# Substitutions in an antibody Fv against Cmr5

The target is the bacterial CRISPR type III-B/RAMP module-associated protein Cmr5.

Target sequence: MSLTTRNKLEQGRAAMAYRYAEEGARLSKKKEYKSYVKKMPMMIKVNGLGAAVAFAFSKGAKNGEPSKDTPWGLIYHQLAEWVSTEKQLVSLGQKSFANALTELDSAQYRAVTNEVLALLNWMRRFSEGLIEGESEDI

Starting Fv, numbered sequentially along each chain: VH: QVQLVQSGAEVKKPGSSVKVSCKAFGGSFNNLIFSWVRQAPGQGLEWMGRIIAYNGHTNYAQKFQGRVTLIADKSTNTAYMELSSLRSEDTAVYYCAGLIFEEEGILTTIWGQGTMVTVSS VL: DIQMTQSPSSLSASVGDRVTITCRASQGISKLLAWYQQKPEKAPKSLIYAASNLQSGVPSRFSGSGSGTDFTLTISSLQPEDFATYYCQQSFSKPSTFGGGTKVEIK

All structures and binding effects here are inferred by computation, not observed.

## Around CDR-H3

Problem: What does VH G105D do in CDR-H3?

Solution: Predicted binding is unchanged, and the starting design remains the incumbent. The glycine only grazes Cmr5 W122, R125 and F126, and the aspartate finds no lasting partner. VH E103 gains a salt bridge to Cmr5 R125 and VH I106 packs against Cmr5 R125 and F126, without net benefit.

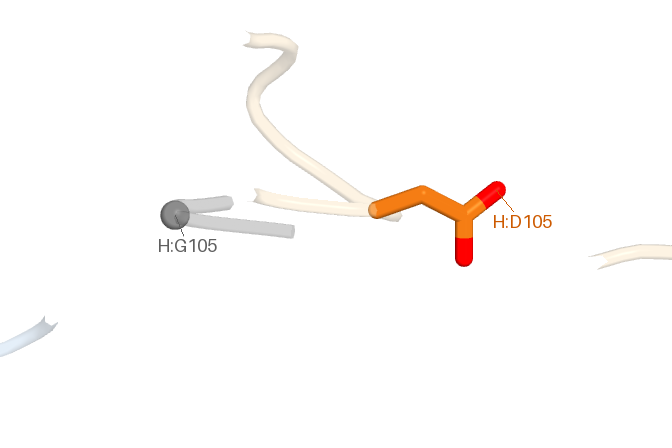
VH G105D, with the old side chain gray and the new one orange; target residues, blue in close-ups, are too distant to appear. Throughout, dashed lines are the polar contacts of just the one model drawn; the description keeps to bonds found in a majority of the models.

Problem: How does VH F101R/L107Y, in the same loop, fare?

Solution: The pair is far less likely to bind, by the model, and is discarded. In the incumbent, both residues pack against Cmr5 Y18 and F126, and VH F101 also covers Cmr5 A14 and A15. The variant has no reliable pose. Charge or added bulk may suit this nonpolar patch poorly.

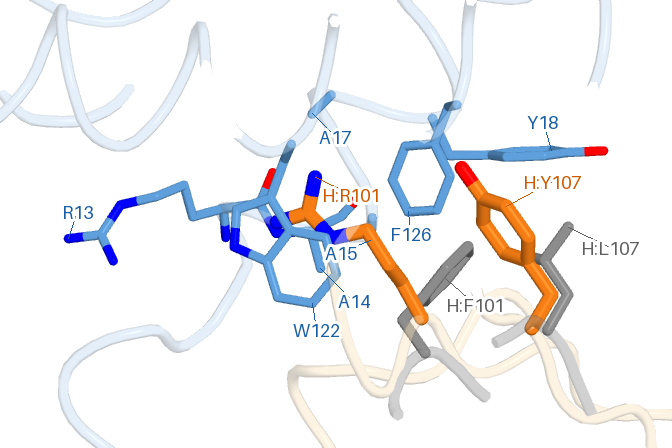
VH F101R/L107Y overlaid on the incumbent's pose, near Cmr5 A14, A15, Y18 and F126.

Problem: What follows from VH L99N/F101W with VL S30D in CDR-L1?

Solution: Predicted binding is greatly reduced, so the incumbent stays. VH L99 and F101 originally share Cmr5 Y18, while VL S30 hydrogen-bonds to Cmr5 E132 and the L130 backbone. The variant cannot be placed confidently. Tryptophan might crowd the patch, or aspartate repel Cmr5 E132, but no single cause is isolated.

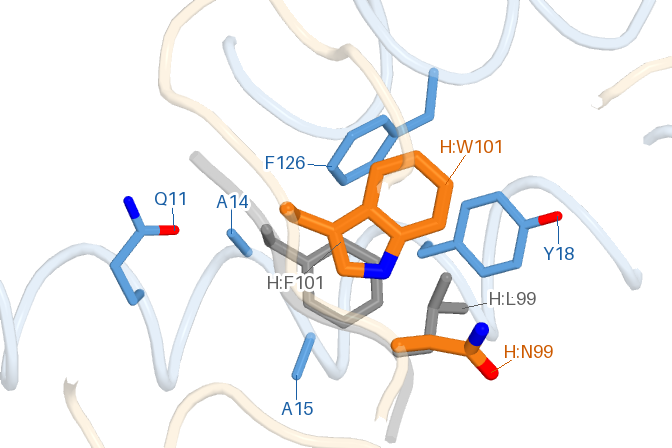
VH L99N/F101W beside Cmr5 A14, A15, Y18 and F126.

## CDR-H1, CDR-H2 and neighbouring loops

Problem: What is the effect of VH N30S/H57Y, in CDR-H1 and CDR-H2?

Solution: The modelled interface improves, and this becomes the incumbent. Serine gives up the asparagine's hydrogen bond and packing with Cmr5 Q11. Tyrosine lies against Cmr5 R19, where histidine had no steady contact. An aromatic ring pairs well with arginine and may outweigh the loss, though neither substitution is tested alone.

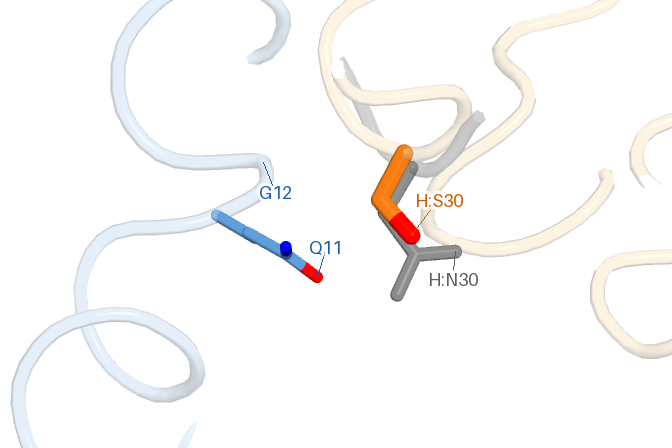
VH N30S near Cmr5 Q11 and G12.

Problem: Does VH L99K, in CDR-H3, change anything?

Solution: It is predicted to be harmless but is not adopted. Lysine packs on Cmr5 Y18 as leucine does, probably through its aliphatic stem. VH L107 loses Cmr5 F126, and VL K31 loses a hydrogen bond to the Cmr5 G129 backbone, at no evident cost.

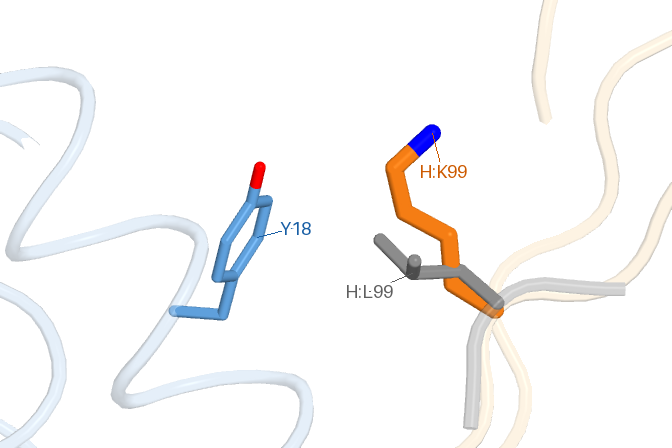
VH L99K beside Cmr5 Y18.

Problem: What happens with VH Y54K in CDR-H2 and VL F92W in CDR-L3?

Solution: Together they are predicted to destabilize the complex severely, and the incumbent stands. VH Y54 spans Cmr5 Q11, G12, W82 and E86, while VL F92 packs on Cmr5 R26 and bonds to it through its own backbone. No dependable pose emerges. Losing tyrosine's broad ring is a plausible cause, but the larger tryptophan could also contribute.

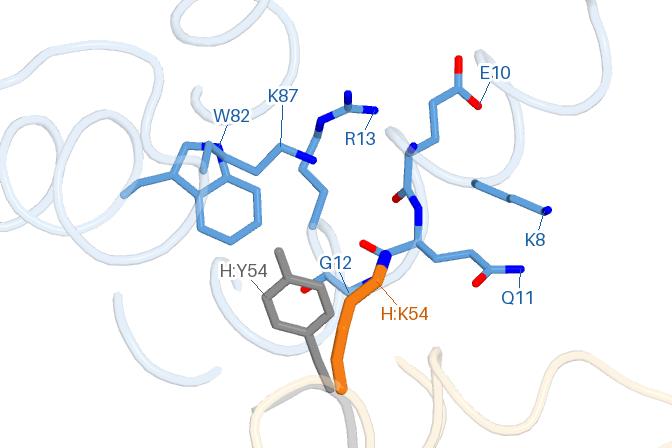
VH Y54K overlaid on the incumbent's pose, near Cmr5 Q11, G12 and W82.

Problem: How does VH N31I/Y57R fare with VL A50V in CDR-L2?

Solution: The combination is predicted to be very harmful and is dropped. Its pose is uncertain, leaving only inferences. Isoleucine lacks the amide with which VH N31 can bond to the Cmr5 G12 backbone, and arginine puts a like charge near Cmr5 R19. Valine adds bulk where VL A50 skims Cmr5 G129 and L130.

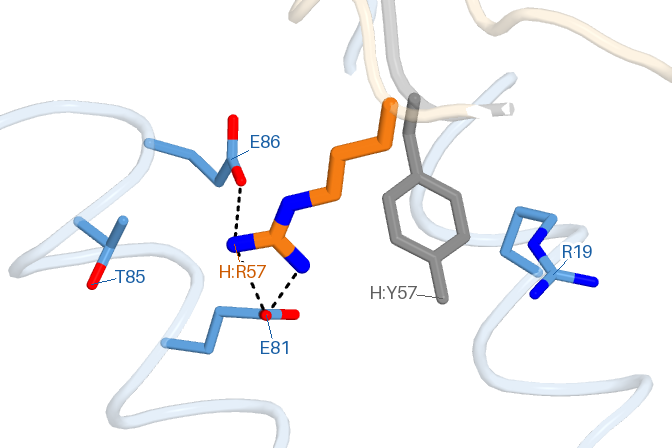
VH Y57R near Cmr5 R19 and E86.

## CDR-L3, CDR-H3 and their surroundings

Problem: What does VL S91P do in CDR-L3?

Solution: The modelled interface deteriorates, so serine stays. Neither residue makes more than glancing contact. Although VL F92 gains packing on Cmr5 A25, VL K31 loses contacts with Cmr5 G129 and L130, and VL L32 leaves Cmr5 E22. Proline's rigid backbone may disturb the neighbouring CDR-L1.

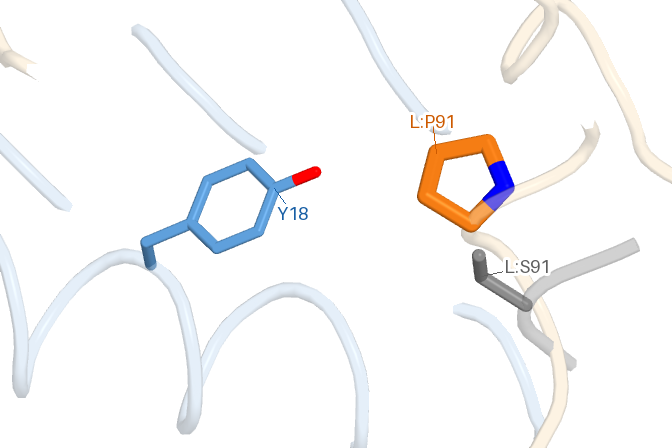
VL S91P near Cmr5 Y18.

Problem: What comes of VH L107I in CDR-H3?

Solution: Predicted binding is improved, and the variant becomes the incumbent. Both isomers pack against Cmr5 Y18 and F126, so the contacts do not explain the gain. Isoleucine's branching may fit these rings better or steady the loop.

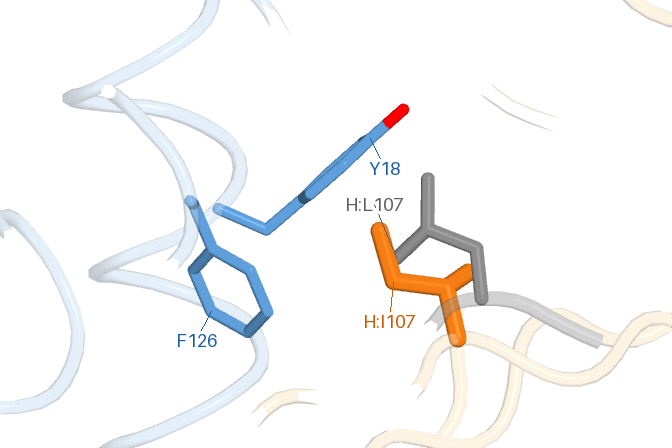
VH L107I against Cmr5 Y18 and F126.

Problem: How does the interface respond to VH N55S/F101Y, in CDR-H2 and CDR-H3?

Solution: The modelled interface deteriorates sharply, and neither substitution is kept. The shorter serine loses asparagine's hydrogen bond and packing with Cmr5 E86. Tyrosine retains Cmr5 A14, A15 and F126 but loses Y18, which VH I33 picks up. CDR-L1 also sheds hydrogen bonds to the target backbone, though VL K31 gains a salt bridge to Cmr5 E132. Either substitution could be responsible.

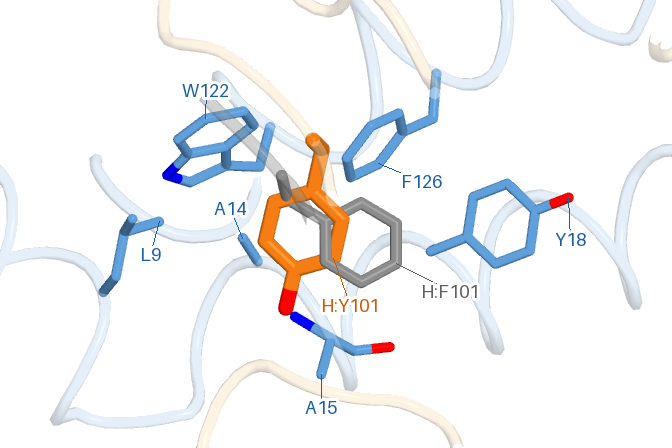
VH F101Y among Cmr5 A14, A15, Y18, W122 and F126.

Problem: What results from VH G105N in CDR-H3 with VL K31N in CDR-L1?

Solution: This variant is much less likely to bind, by the model, and is set aside. VH N105 gains packing on Cmr5 R125 and F126 and a hydrogen bond to the former's backbone. However, VL N31 only brushes Cmr5 G129 through E132, a stretch that lysine holds through hydrogen bonds and packing. That loss may dominate, though the two effects are not separated.

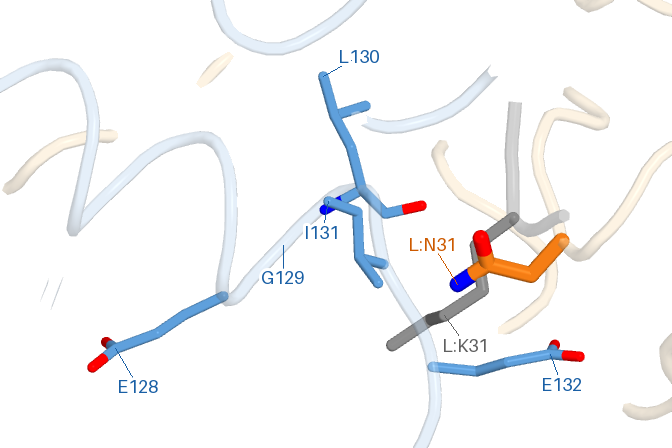
VL K31N beside Cmr5 G129, L130, I131 and E132.

Problem: Does VH E102A, in CDR-H3, matter?

Solution: Predicted binding is unchanged, and the incumbent is retained. Glutamate and alanine both sit at the fringe of Cmr5 W122, suggesting that the charge contributes little. A new hydrogen bond from VH Y57 to Cmr5 E86 brings no clear gain.

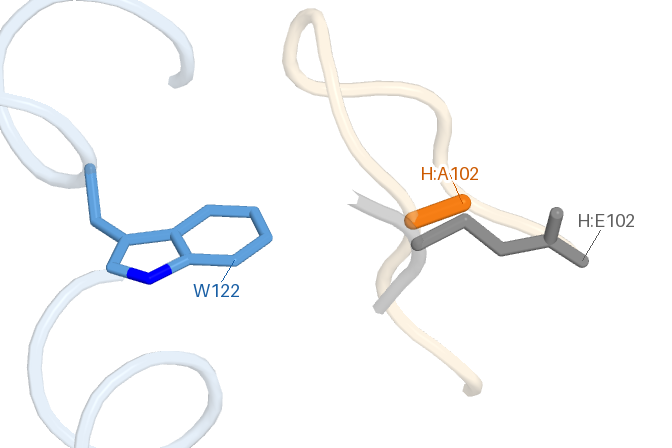
VH E102A near Cmr5 W122.

Problem: What is the effect of VL F92E in CDR-L3?

Solution: It is predicted to destabilize the complex greatly, so phenylalanine stays. The binder's backbone still bonds to Cmr5 R26, but the ring's packing disappears and no salt bridge replaces it. VL K31, L32 and S67 also lose contacts. This arginine appears to favor a flat surface over an opposite charge here.

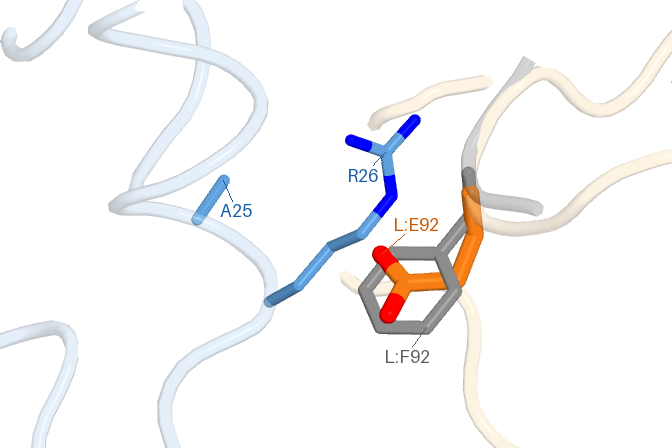
VL F92E beside Cmr5 A25 and R26.

## CDR-H1, CDR-H3 and CDR-L1

Problem: What happens with VH S28N/L32Y/L99K, spanning CDR-H1 and CDR-H3?

Solution: The set is predicted to be helpful and becomes the incumbent. VH N28 packs on Cmr5 N7 and bonds to its backbone, where serine scarcely reaches. VH position 32 still has no steady contact, and VH K99 keeps Cmr5 Y18. VH N31 adds hydrogen bonds to the backbone of Cmr5 R13 and A14, while CDR-L1 loses some of its own. Because VH L99K alone is neutral in an earlier design, the CDR-H1 pair is the likelier source.

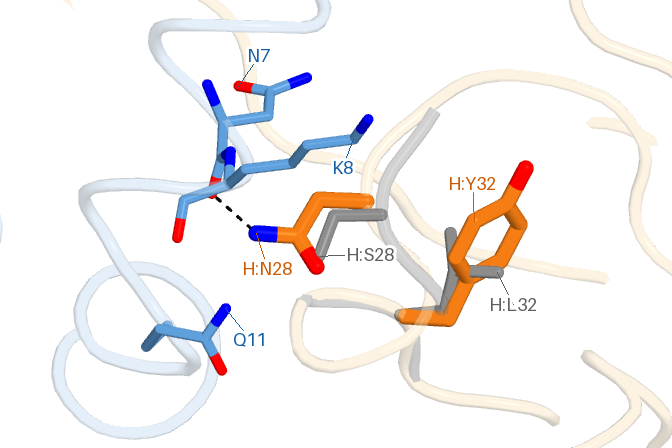
VH S28N/L32Y near Cmr5 N7, K8 and Q11.

Problem: What does VH T109Q do in CDR-H3?

Solution: Predicted binding is greatly reduced, and threonine stays. Neither side chain steadily touches the target, yet VH Y54 loses Cmr5 M16, and VL S30 and K31 lose hydrogen bonds to the target backbone. The effect seems indirect, perhaps through the shape of the loop's base.

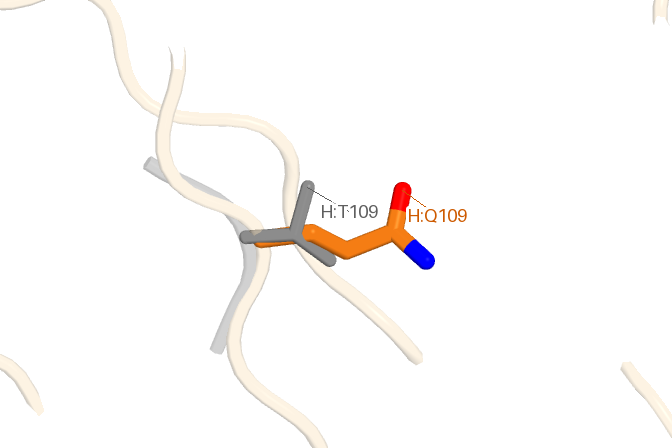
VH T109Q, with no target residue close enough to draw.

Problem: How does VL K31R, in CDR-L1, compare?

Solution: It is predicted to be harmless, without displacing the incumbent. Arginine preserves the backbone-to-backbone bond with Cmr5 L130 and the packing on Cmr5 L130 and E132, and adds a hydrogen bond to the Cmr5 G129 backbone. Either long, basic side chain seems adequate.

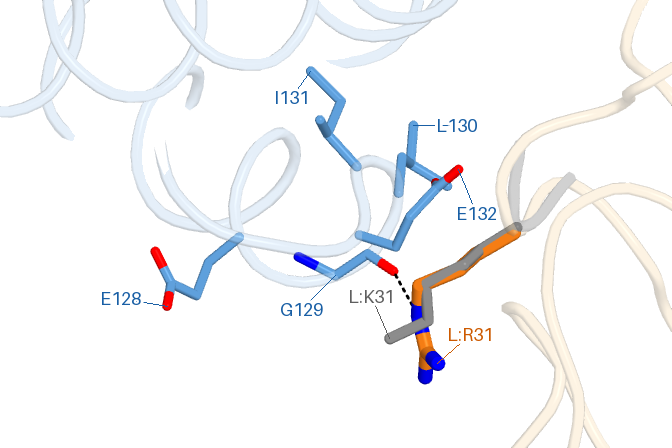
VL K31R beside Cmr5 G129, L130 and E132.

Problem: What follows from VH I106K in CDR-H3?

Solution: Predicted binding is unchanged, and isoleucine remains. Neither residue holds a steady target contact in this design, which may explain why a charge is tolerated.

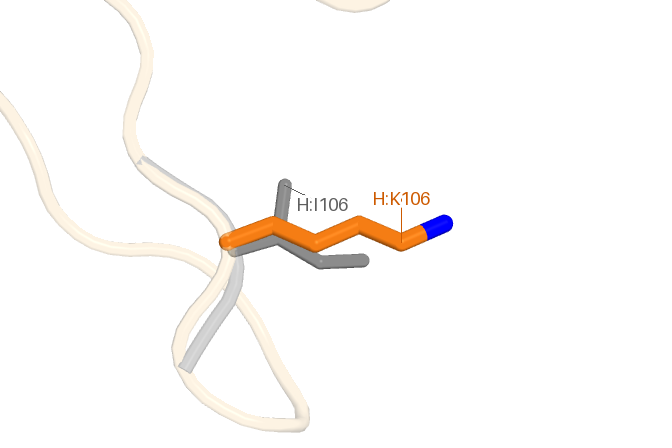
VH I106K, with no target residue within drawing range.

## What Cmr5 wants from a binder

The best design carries VH S28N/N30S/L32Y/H57Y/L99K/L107I with VL unchanged. It has a confidently modelled interface and is far more likely to bind than the starting Fv, by the model.

Final sequences: VH: QVQLVQSGAEVKKPGSSVKVSCKAFGGNFSNYIFSWVRQAPGQGLEWMGRIIAYNGYTNYAQKFQGRVTLIADKSTNTAYMELSSLRSEDTAVYYCAGKIFEEEGIITTIWGQGTMVTVSS VL: DIQMTQSPSSLSASVGDRVTITCRASQGISKLLAWYQQKPEKAPKSLIYAASNLQSGVPSRFSGSGSGTDFTLTISSLQPEDFATYYCQQSFSKPSTFGGGTKVEIK

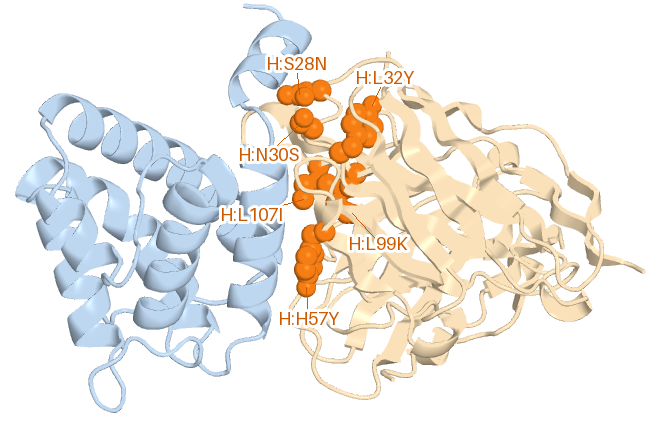
The final complex, with Cmr5 pale blue, the Fv pale orange and substituted side chains as orange spheres.

The predictions favor nonpolar packing on Cmr5 A14, A15, Y18 and F126, using phenylalanine at VH 101 and isoleucine at VH 107. VH 99 accepts leucine or lysine. Every variant replacing VH F101 fares much worse, though each carries other substitutions.

Around that patch, the favored design uses asparagines at VH 28 and 31 to bond to the target backbone, and VH Y54 and N55 to engage Cmr5 E86. VH R50 forms a salt bridge with Cmr5 E22, and VH E103 and E104 with Cmr5 R6 and R125, although these binder residues are never varied. On the light chain, the predictions favor phenylalanine at VL 92 against Cmr5 R26, and lysine or arginine at VL 31 along Cmr5 L130 and E132.

VH 102 and 106 tolerate the substitutions tried, as VH 105 does aspartate. The predictions argue against glutamate at VL 92, proline at VL 91 and glutamate's neutral cousin, glutamine, at VH 109, a position that matters despite having no steady contact with Cmr5.